Variants of a minibinder against NADH-quinone oxidoreductase subunit E

The binder covers one face of a helix in NADH-quinone oxidoreductase subunit E, along with parts of the flanking loops. This surface has an arginine at one end, a shallow stretch of alanine and glycine in the middle, and a phenylalanine at the other end. The binder is a helical protein of 87 residues. Structures and binding changes alike are computer predictions, not laboratory measurements.

Target sequence: MTDTSSMQATVQDIIDTLKHKPGALLPILHGIQDALGYVPAETVPAIAKGLNLSRAEVHGVISFYHYFRDTPPGQHTIHLCRAESCQAMGGKALEAHVQAKLGIDYHETTADGQFSLEPVYCLGNCACSPAIQIDEDVFGRVSADSFDAIIEELA

Starting binder sequence: SPGEWKKLLDKRQEELKKFVRENSGSEEALEEIDALFNFMKKHAGDFSPSSIKRFAEAFLDILKELVPELPESLVKDVEKAVEKVIQ

In silico complex, binder last:
Amino acid sequence: MTDTSSMQATVQDIIDTLKHKPGALLPILHGIQDALGYVPAETVPAIAKGLNLSRAEVHGVISFYHYFRDTPPGQHTIHLCRAESCQAMGGKALEAHVQAKLGIDYHETTADGQFSLEPVYCLGNCACSPAIQIDEDVFGRVSADSFDAIIEELA
Amino acid sequence: SPGEWKKLLDKRQEELKKFVRENSGSEEALEEIDALFNFMKKHAGDFSPSSIKRFAEAFLDILKELVPELPESLVKDVEKAVEKVIQ
Repeated sequence: MTDTSSMQATVQDIIDTLKHKPGALLPILHGIQDALGYVPAETVPAIAKGLNLSRAEVHGVISFYHYFRDTPPGQHTIHLCRAESCQAMGGKALEAHVQAKLGIDYHETTADGQFSLEPVYCLGNCACSPAIQIDEDVFGRVSADSFDAIIEELA
Repeated sequence: SPGEWKKLLDKRQEELKKFVRENSGSEEALEEIDALFNFMKKHAGDFSPSSIKRFAEAFLDILKELVPELPESLVKDVEKAVEKVIQ
């Protein structure tokens, strides 16, 4: 038994469950990403066939919406708050530092697979700005030095 | 500009379809080429820079799968057209 067989069965079940809903493509893509962590390119032919869409249409939707991942996420996902209020509180400087330190832009994953970087527009902690979320943990009043210490501990 | 890369995509689309008609004649391949190019022409201007790069990779992979015997010169011409869309 291989991961490919299990993946294909999971994906087909999601397609079969949802394909009759109006606008089924987005729910199916969400279901696949919830189950697998991303939308593998090898699942696209089955999605297209199940919905009677071209592969171009399915790939276009996956590529258009940054919410969907076409590669596995990093071991840790860092969410930087980009709300206008957070950026006014020094978030732009933190953003520049984080991008330089990790060597990636938003929607990218470090070459070693450790960290993915994503934007977020509200963490609910405006009083603790600038804030980041890493996986399930929220960190407030983050400086360049405290960010470096956090990722060093997680590496 | 959008007008320039759309014209280039139009040209490459017709060249690819001519090749398919003259070789396999596959109606499925012709339809898939149209779906692929028409989607790019219609929507590429709405994509962010990172999104269009992701779609461009998928675009080229699909094309090579649809027409596996495509001459390398035509592949390179299509790749150059897609690069203009990204830039």

At the start, F39 on binder helix 2 lies against target A56, E57 and G60. In the following loop, F47 covers target G60, S63 and F64, and S48 hydrogen-bonds to target H66. Helix 3 supplies the rest, from S51 and R54 near target S63, through F55 and A58 on target H59, to I62 and E65 at target R55. Each trial alters the parent sequence, meaning the best design so far, and is compared with it.

Trial 1. With K42N in helix 2 and I62D and E65S in helix 3, the binder is less likely to bind, by the model. In the parent, K42 has no stable target contact, binder I62 rests against target R55 and H59, and E65 forms a salt bridge with that arginine. The variant cannot be placed reliably. Losing the nonpolar packing or the ion pair may be responsible, but the substitutions are not separated. The parent sequence stays.

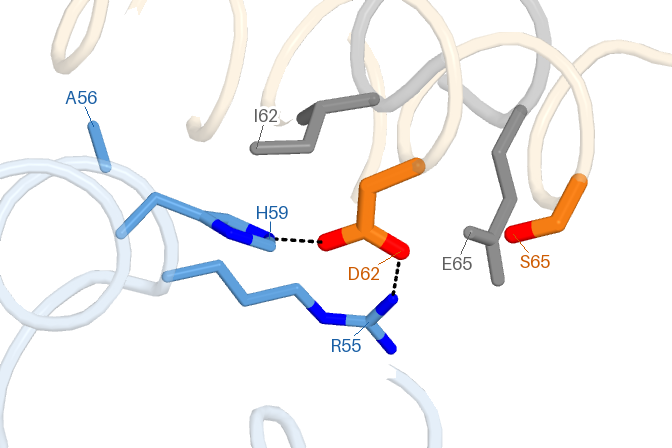
I62D and E65S near target R55, A56 and H59, with old side chains gray, new ones orange and target residues blue. These views use one predicted model apiece and draw its polar contacts as dashes; some don't hold up in repeat predictions, and the text doesn't count them.

Trial 2. F47M, in the binder loop, leaves the predicted likelihood of binding about the same. Methionine keeps the ring's contacts with target S63 and F64 but not with G60, so a flexible nonpolar chain seems adequate here. Elsewhere, binder E32 picks up target S54 and the backbone of R55 and A56, while binder F39 leaves target E57. The parent sequence is unchanged.

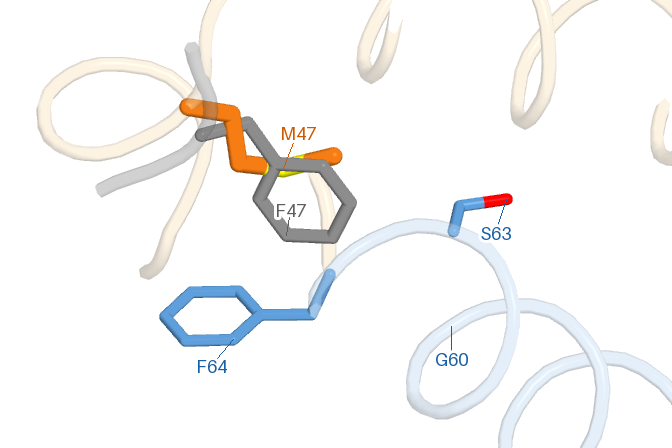
F47M beside target G60, S63 and F64.

Trial 3. R54K in helix 3 makes binding less likely, by the model. The arginine hydrogen-bonds to the backbone of target I62 and F68, touches S63 and pairs with D70. The lysine variant has no dependable pose. Lysine keeps the charge but lacks the branched guanidinium group, which probably matters for the backbone bonds in this parent. Arginine stays.

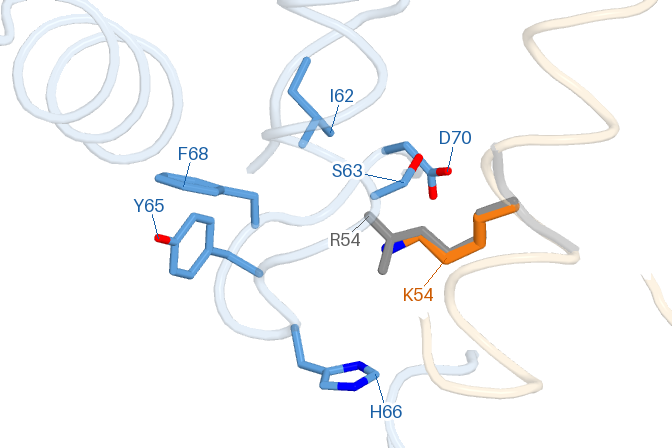
R54K among target I62, S63, F68 and D70.

Trial 4. With L36F in helix 2, the model finds the binder far more likely to bind. Leucine and phenylalanine both only graze target A56, so direct contact does not explain the gain. Elsewhere, binder E28 gains a salt bridge with target R55, and binder E32 gains contact with target S54 and a hydrogen bond to the R55 backbone. Binder F39, F47 and S48 give up target E57, G60 and H66, respectively. The larger side chain may change how helix 2 sits. This variant becomes the parent sequence.

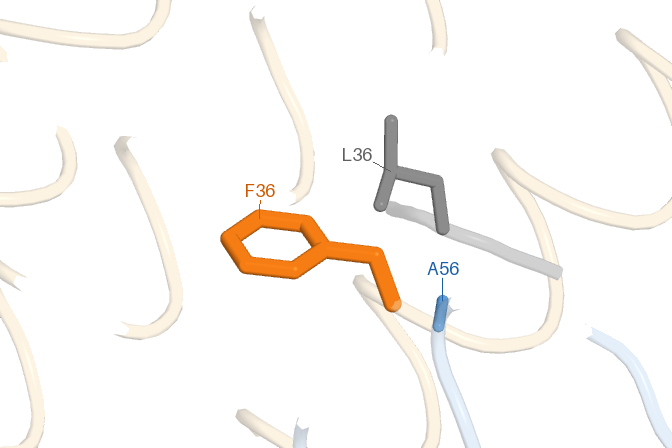
L36F next to target A56.

Trial 5. E32H in helix 2 is far less likely to bind, by the model. The glutamate lies against target S54 and R55, hydrogen-bonds to the backbone of R55 and A56, and pairs with the arginine's charge. Backbone NH groups exposed at the start of a helix suit side-chain oxygens, and a histidine ring may fit them poorly. No trustworthy pose emerges, and E32 is kept.

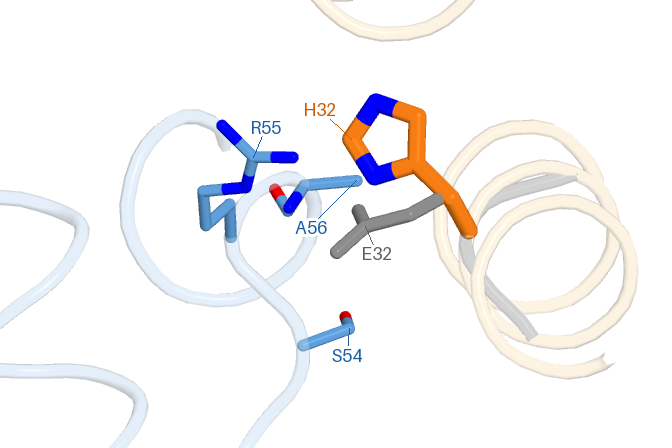
E32H near target S54, R55 and A56, with the variant laid onto the parent's pose.

Trial 6. F55M in helix 3 makes predicted binding far less likely. The phenylalanine spreads over target A56, H59 and G60, whereas the methionine variant cannot be positioned with confidence. Glycine leaves the helix surface open to a flat ring, and a narrow, flexible chain probably covers it less well. The parent sequence keeps F55.

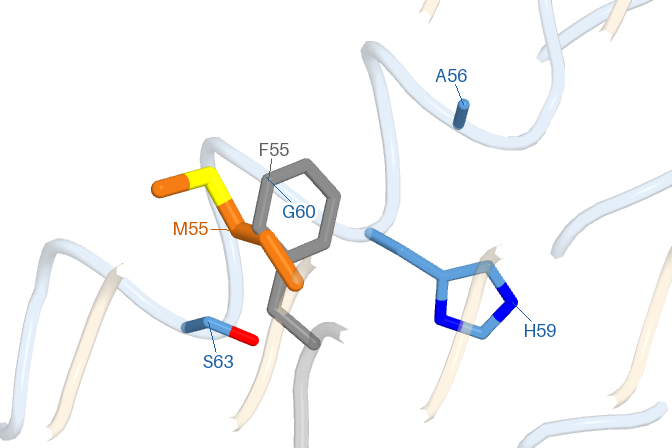
F55M facing target A56, H59, G60 and S63.

Trial 7. A35L in helix 2, together with S51T and A56P in binder helix 3, gives a design far less likely to bind, by the model. A35 touches target E57, S51 hydrogen-bonds to the backbone of target S63, and the binder's own A56 has no lasting target contact. The new pose is uncertain. Proline may disrupt helix 3, or the larger side chains may crowd the interface. None is carried forward.

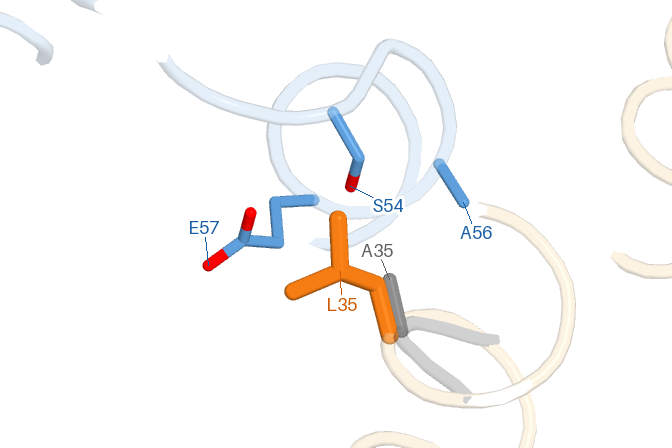
A35L near target S54, A56 and E57, with the variant superimposed on the parent's pose.

Trial 8. The model rates E32M, in helix 2, far less likely to bind. Methionine has neither glutamate's charge for target R55 nor its oxygens for the backbone of R55 and A56, and the variant has no reliable placement. This suggests that the position needs polar bonding more than a chain of similar length. The parent sequence stands.

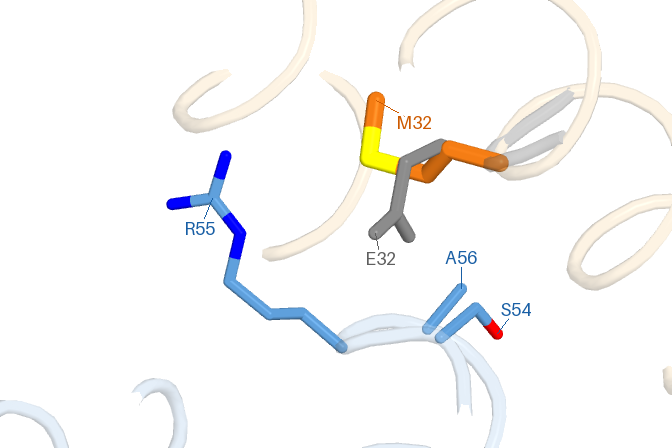
E32M by target S54, R55 and A56, with the variant overlaid on the parent's pose.

Trial 9. E28K, E32N and F39T, all in helix 2, leave the binder about as likely to bind, by the model. K28 loses the salt bridge with target R55. N32 also loses target S54 and R55, but touches A56 and keeps a hydrogen bond to its backbone, which may be what matters most at this position. Of F39's partners, target G60, V61 and F64, threonine retains only F64. Added packing of binder A35 on target A56 and binder R54 on target D70 may compensate. The parent sequence is retained.

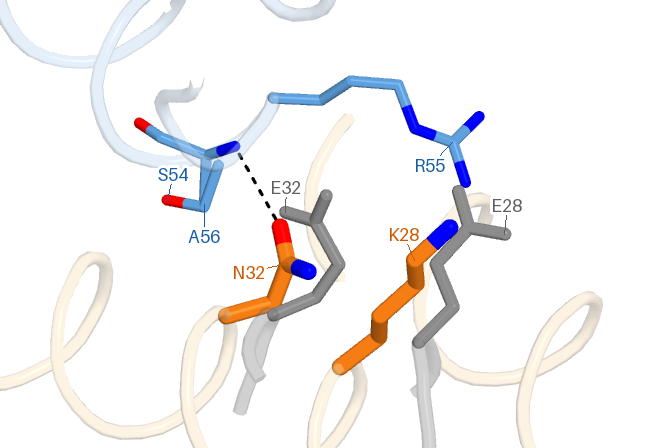
E32N and E28K near target S54, R55 and A56.

Trial 10. Combining A35Q in helix 2 with A58Y and I62T in helix 3 makes binding far less likely in the prediction. Binder A35, A58 and I62 lie against target E57, H59 and R55, respectively, and the variant's contacts cannot be read with confidence. The alanines may occupy spaces too tight for large replacements, though the smaller, more polar threonine could also contribute. The set is dropped.

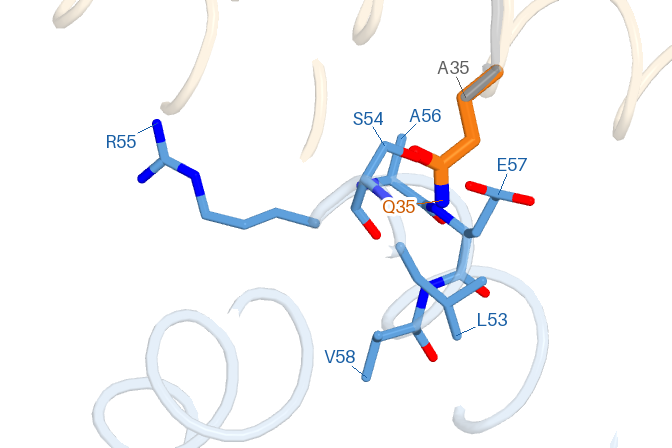
A35Q beside target S54, R55, A56 and E57, with the variant laid onto the parent's pose.

Trial 11. The variant with E32Q in helix 2 and F55Q and I62K in helix 3 is far less likely to bind, by the model. It has no well-defined pose. It removes a negative charge beside target R55, puts a positive one where isoleucine touches that arginine, and trades the ring over target G60 for a polar amide. Any of these could hurt, and the parent sequence stays.

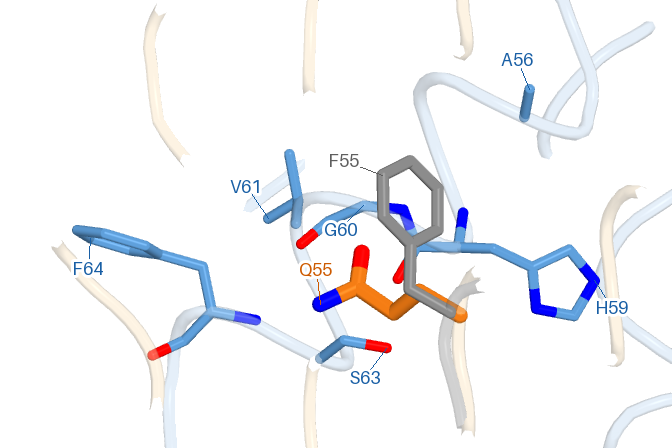
F55Q over target A56, H59 and G60, with the variant superimposed on the parent's pose.

Trial 12. F55L in helix 3 leaves the design far less likely to bind, according to the model. Leucine still meets target H59 and G60 but no longer reaches A56. Together with the methionine result, this implies that being nonpolar is not enough and that the ring's breadth matters. F55 remains.

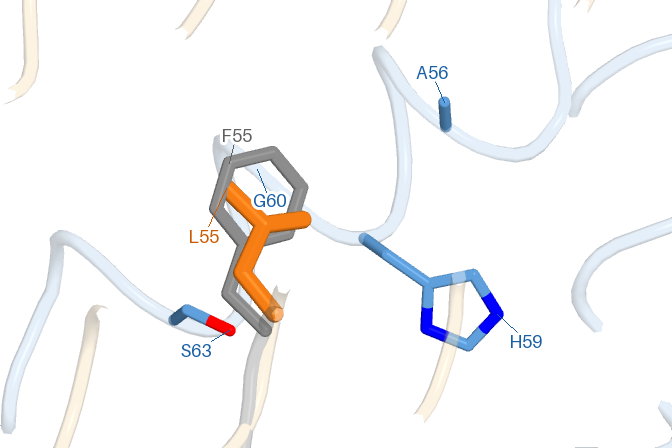
F55L against target A56, H59, G60 and S63.

Trial 13. With E32T and F39T in helix 2 and F55L in helix 3, modelled binding is far less likely. The parent's side chains here span the target from S54 to F64. All the replacements are smaller, and their placement is uncertain. F55L is costly alone and could account for the result, so little can be concluded about the threonines. Nothing is adopted.

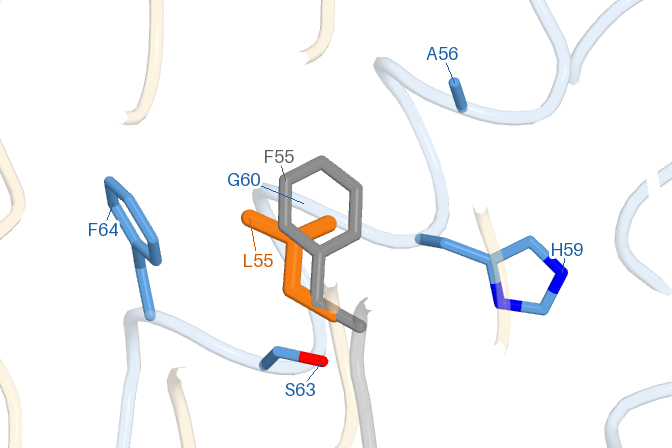
F55L with target A56, H59, G60, S63 and F64.

Trial 14. F39L and D46Y in helix 2, with I62N in helix 3, make the binder far less likely to bind, by the model. L39 touches target E57 instead of G60, V61 and F64. Y46 loses the aspartate's contact with target F64, while N62 still meets target R55. Binder S51 gains target F64, and binder R54 gains target S63 and a backbone bond to target I62. Poorer nonpolar packing is a plausible cause, but no substitution is isolated. The parent sequence holds.

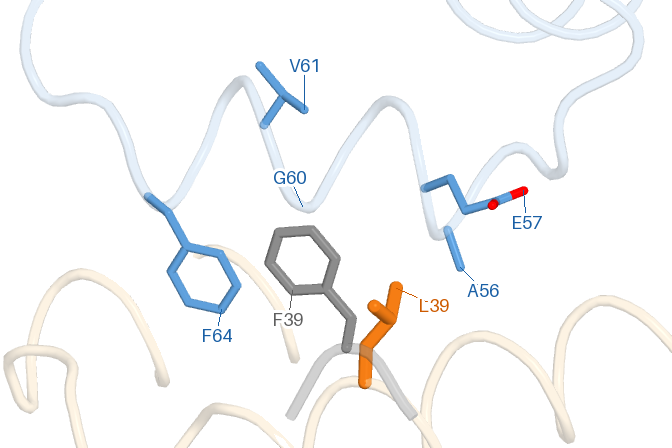
F39L near target E57, G60, V61 and F64.

Trial 15. I62V in binder helix 3 is less likely to bind, by the model. Valine, a carbon shorter, only brushes target R55 and H59, where isoleucine sits against R55. Binder F39 also loses target V61, and binder D46 loses target F64. Isoleucine's extra nonpolar bulk may help seat the whole interface, and it is kept.

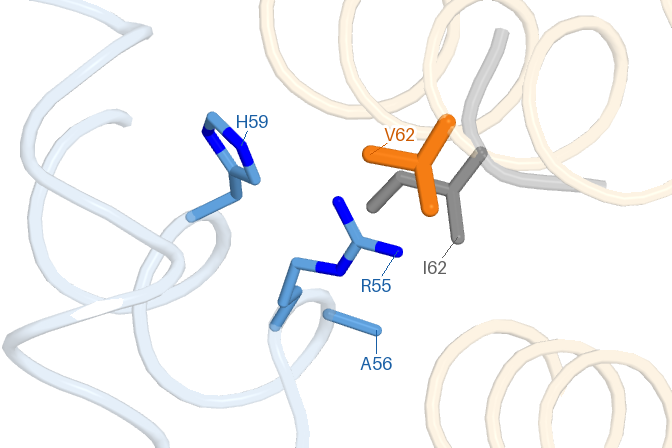
I62V beside target R55, A56 and H59.

Trial 16. D46E in helix 2, F47M in the loop and K76Q in helix 4 make the binder more likely to bind, by the model. E46 touches target F64 as aspartate does, M47 keeps target S63 and F64, and position 76 has no consistent target contact before or after. The contacts therefore do not explain the gain. F47M alone is neutral on the starting sequence, and no single substitution can be credited. All three enter the parent sequence.

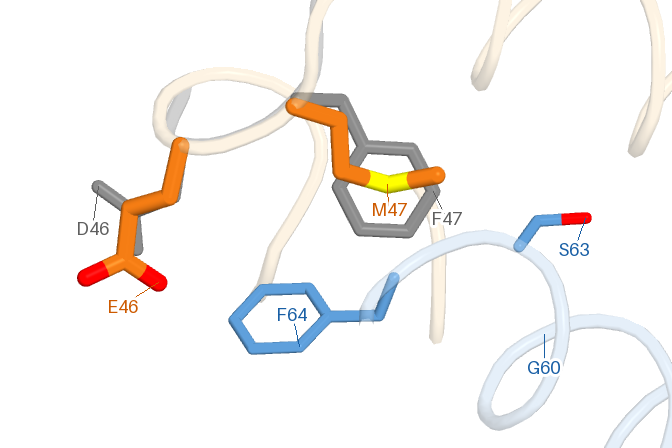
F47M and D46E near target G60, S63 and F64.

Trial 17. With E32T and F39S in helix 2 and M47Y in the loop, the model judges binding far less likely. T32 only skims target S54 and A56, without glutamate's backbone bonds or salt bridge. S39 loses target G60 and V61 and hardly reaches F64. Y47 keeps target F64 but loses S63, and binder F55 slips off target A56. The loss probably reflects thinner contact along the whole helix. The parent sequence is unchanged.

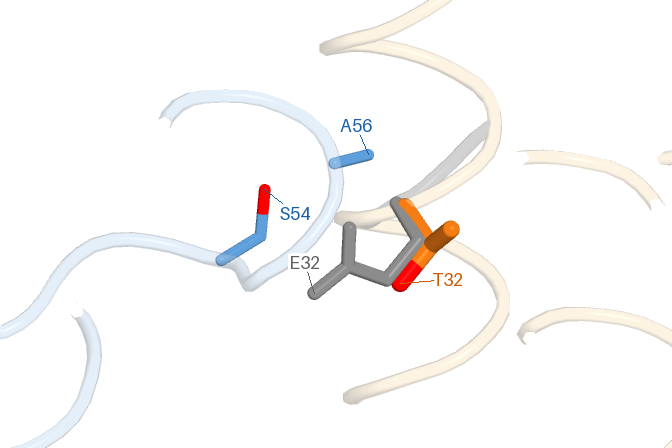
E32T near target S54 and A56, with the old binder laid onto the new pose.

Trial 18. R54K in helix 3, on the present parent, is about as likely to bind, by the model. Arginine and lysine each form a salt bridge with target D70. Unlike in trial 3, the arginine has no backbone hydrogen bonds to lose, which may be why a positive charge now suffices. The parent sequence keeps R54.

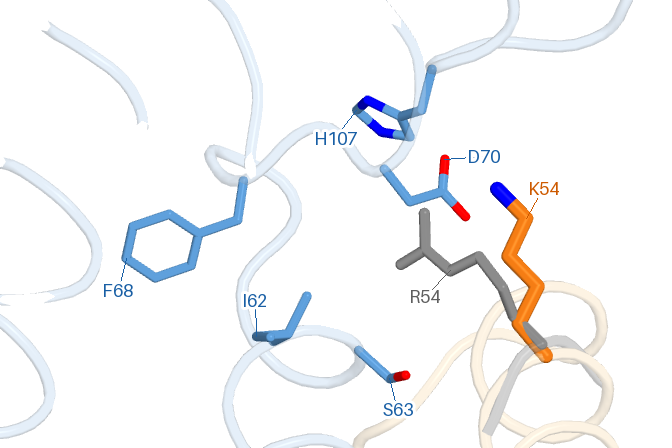
R54K with target I62, S63, F68, D70 and H107.

The best design overall is that of trial 16, carrying L36F, D46E, F47M and K76Q. By the model it is far more likely to bind than the start, and its interface is predicted with confidence.

Final binder sequence: SPGEWKKLLDKRQEELKKFVRENSGSEEALEEIDAFFNFMKKHAGEMSPSSIKRFAEAFLDILKELVPELPESLVQDVEKAVEKVIQ

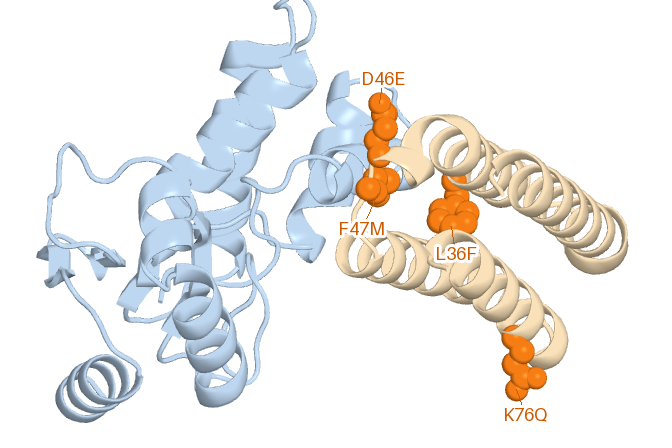
The whole final complex, with the target pale blue, the binder pale orange and side chains that differ from the start as orange spheres.

The predictions favor a binder that lays a phenylalanine at position 55 across target A56, H59 and G60. They also favor phenylalanine at 36, apparently for an indirect effect on how the binder sits. Around target R55, the best design places the acids E28, E32 and E65 and the nonpolar I62. Binder position 32 appears to need a side chain that can hydrogen-bond to the backbone at the start of the target helix. Glutamate does so, and asparagine is tolerated in one combination.

At the other end, binder F39, H43, E46 and M47 surround target F64. Either phenylalanine or methionine serves at 47, and threonine at 39 is tolerated in the variant carrying K28 and N32. Binder S51 bonds to the backbone of target S63, A58 rests on target H59, and a positive residue at 54 pairs with target D70, with arginine the safer choice.

The predictions disfavor leucine or methionine at binder position 55, histidine or methionine at 32, and valine at 62. Bulky residues at 35 or 58, polar ones at 62 and proline within helix 3 also call for caution, though they are seen only alongside other substitutions.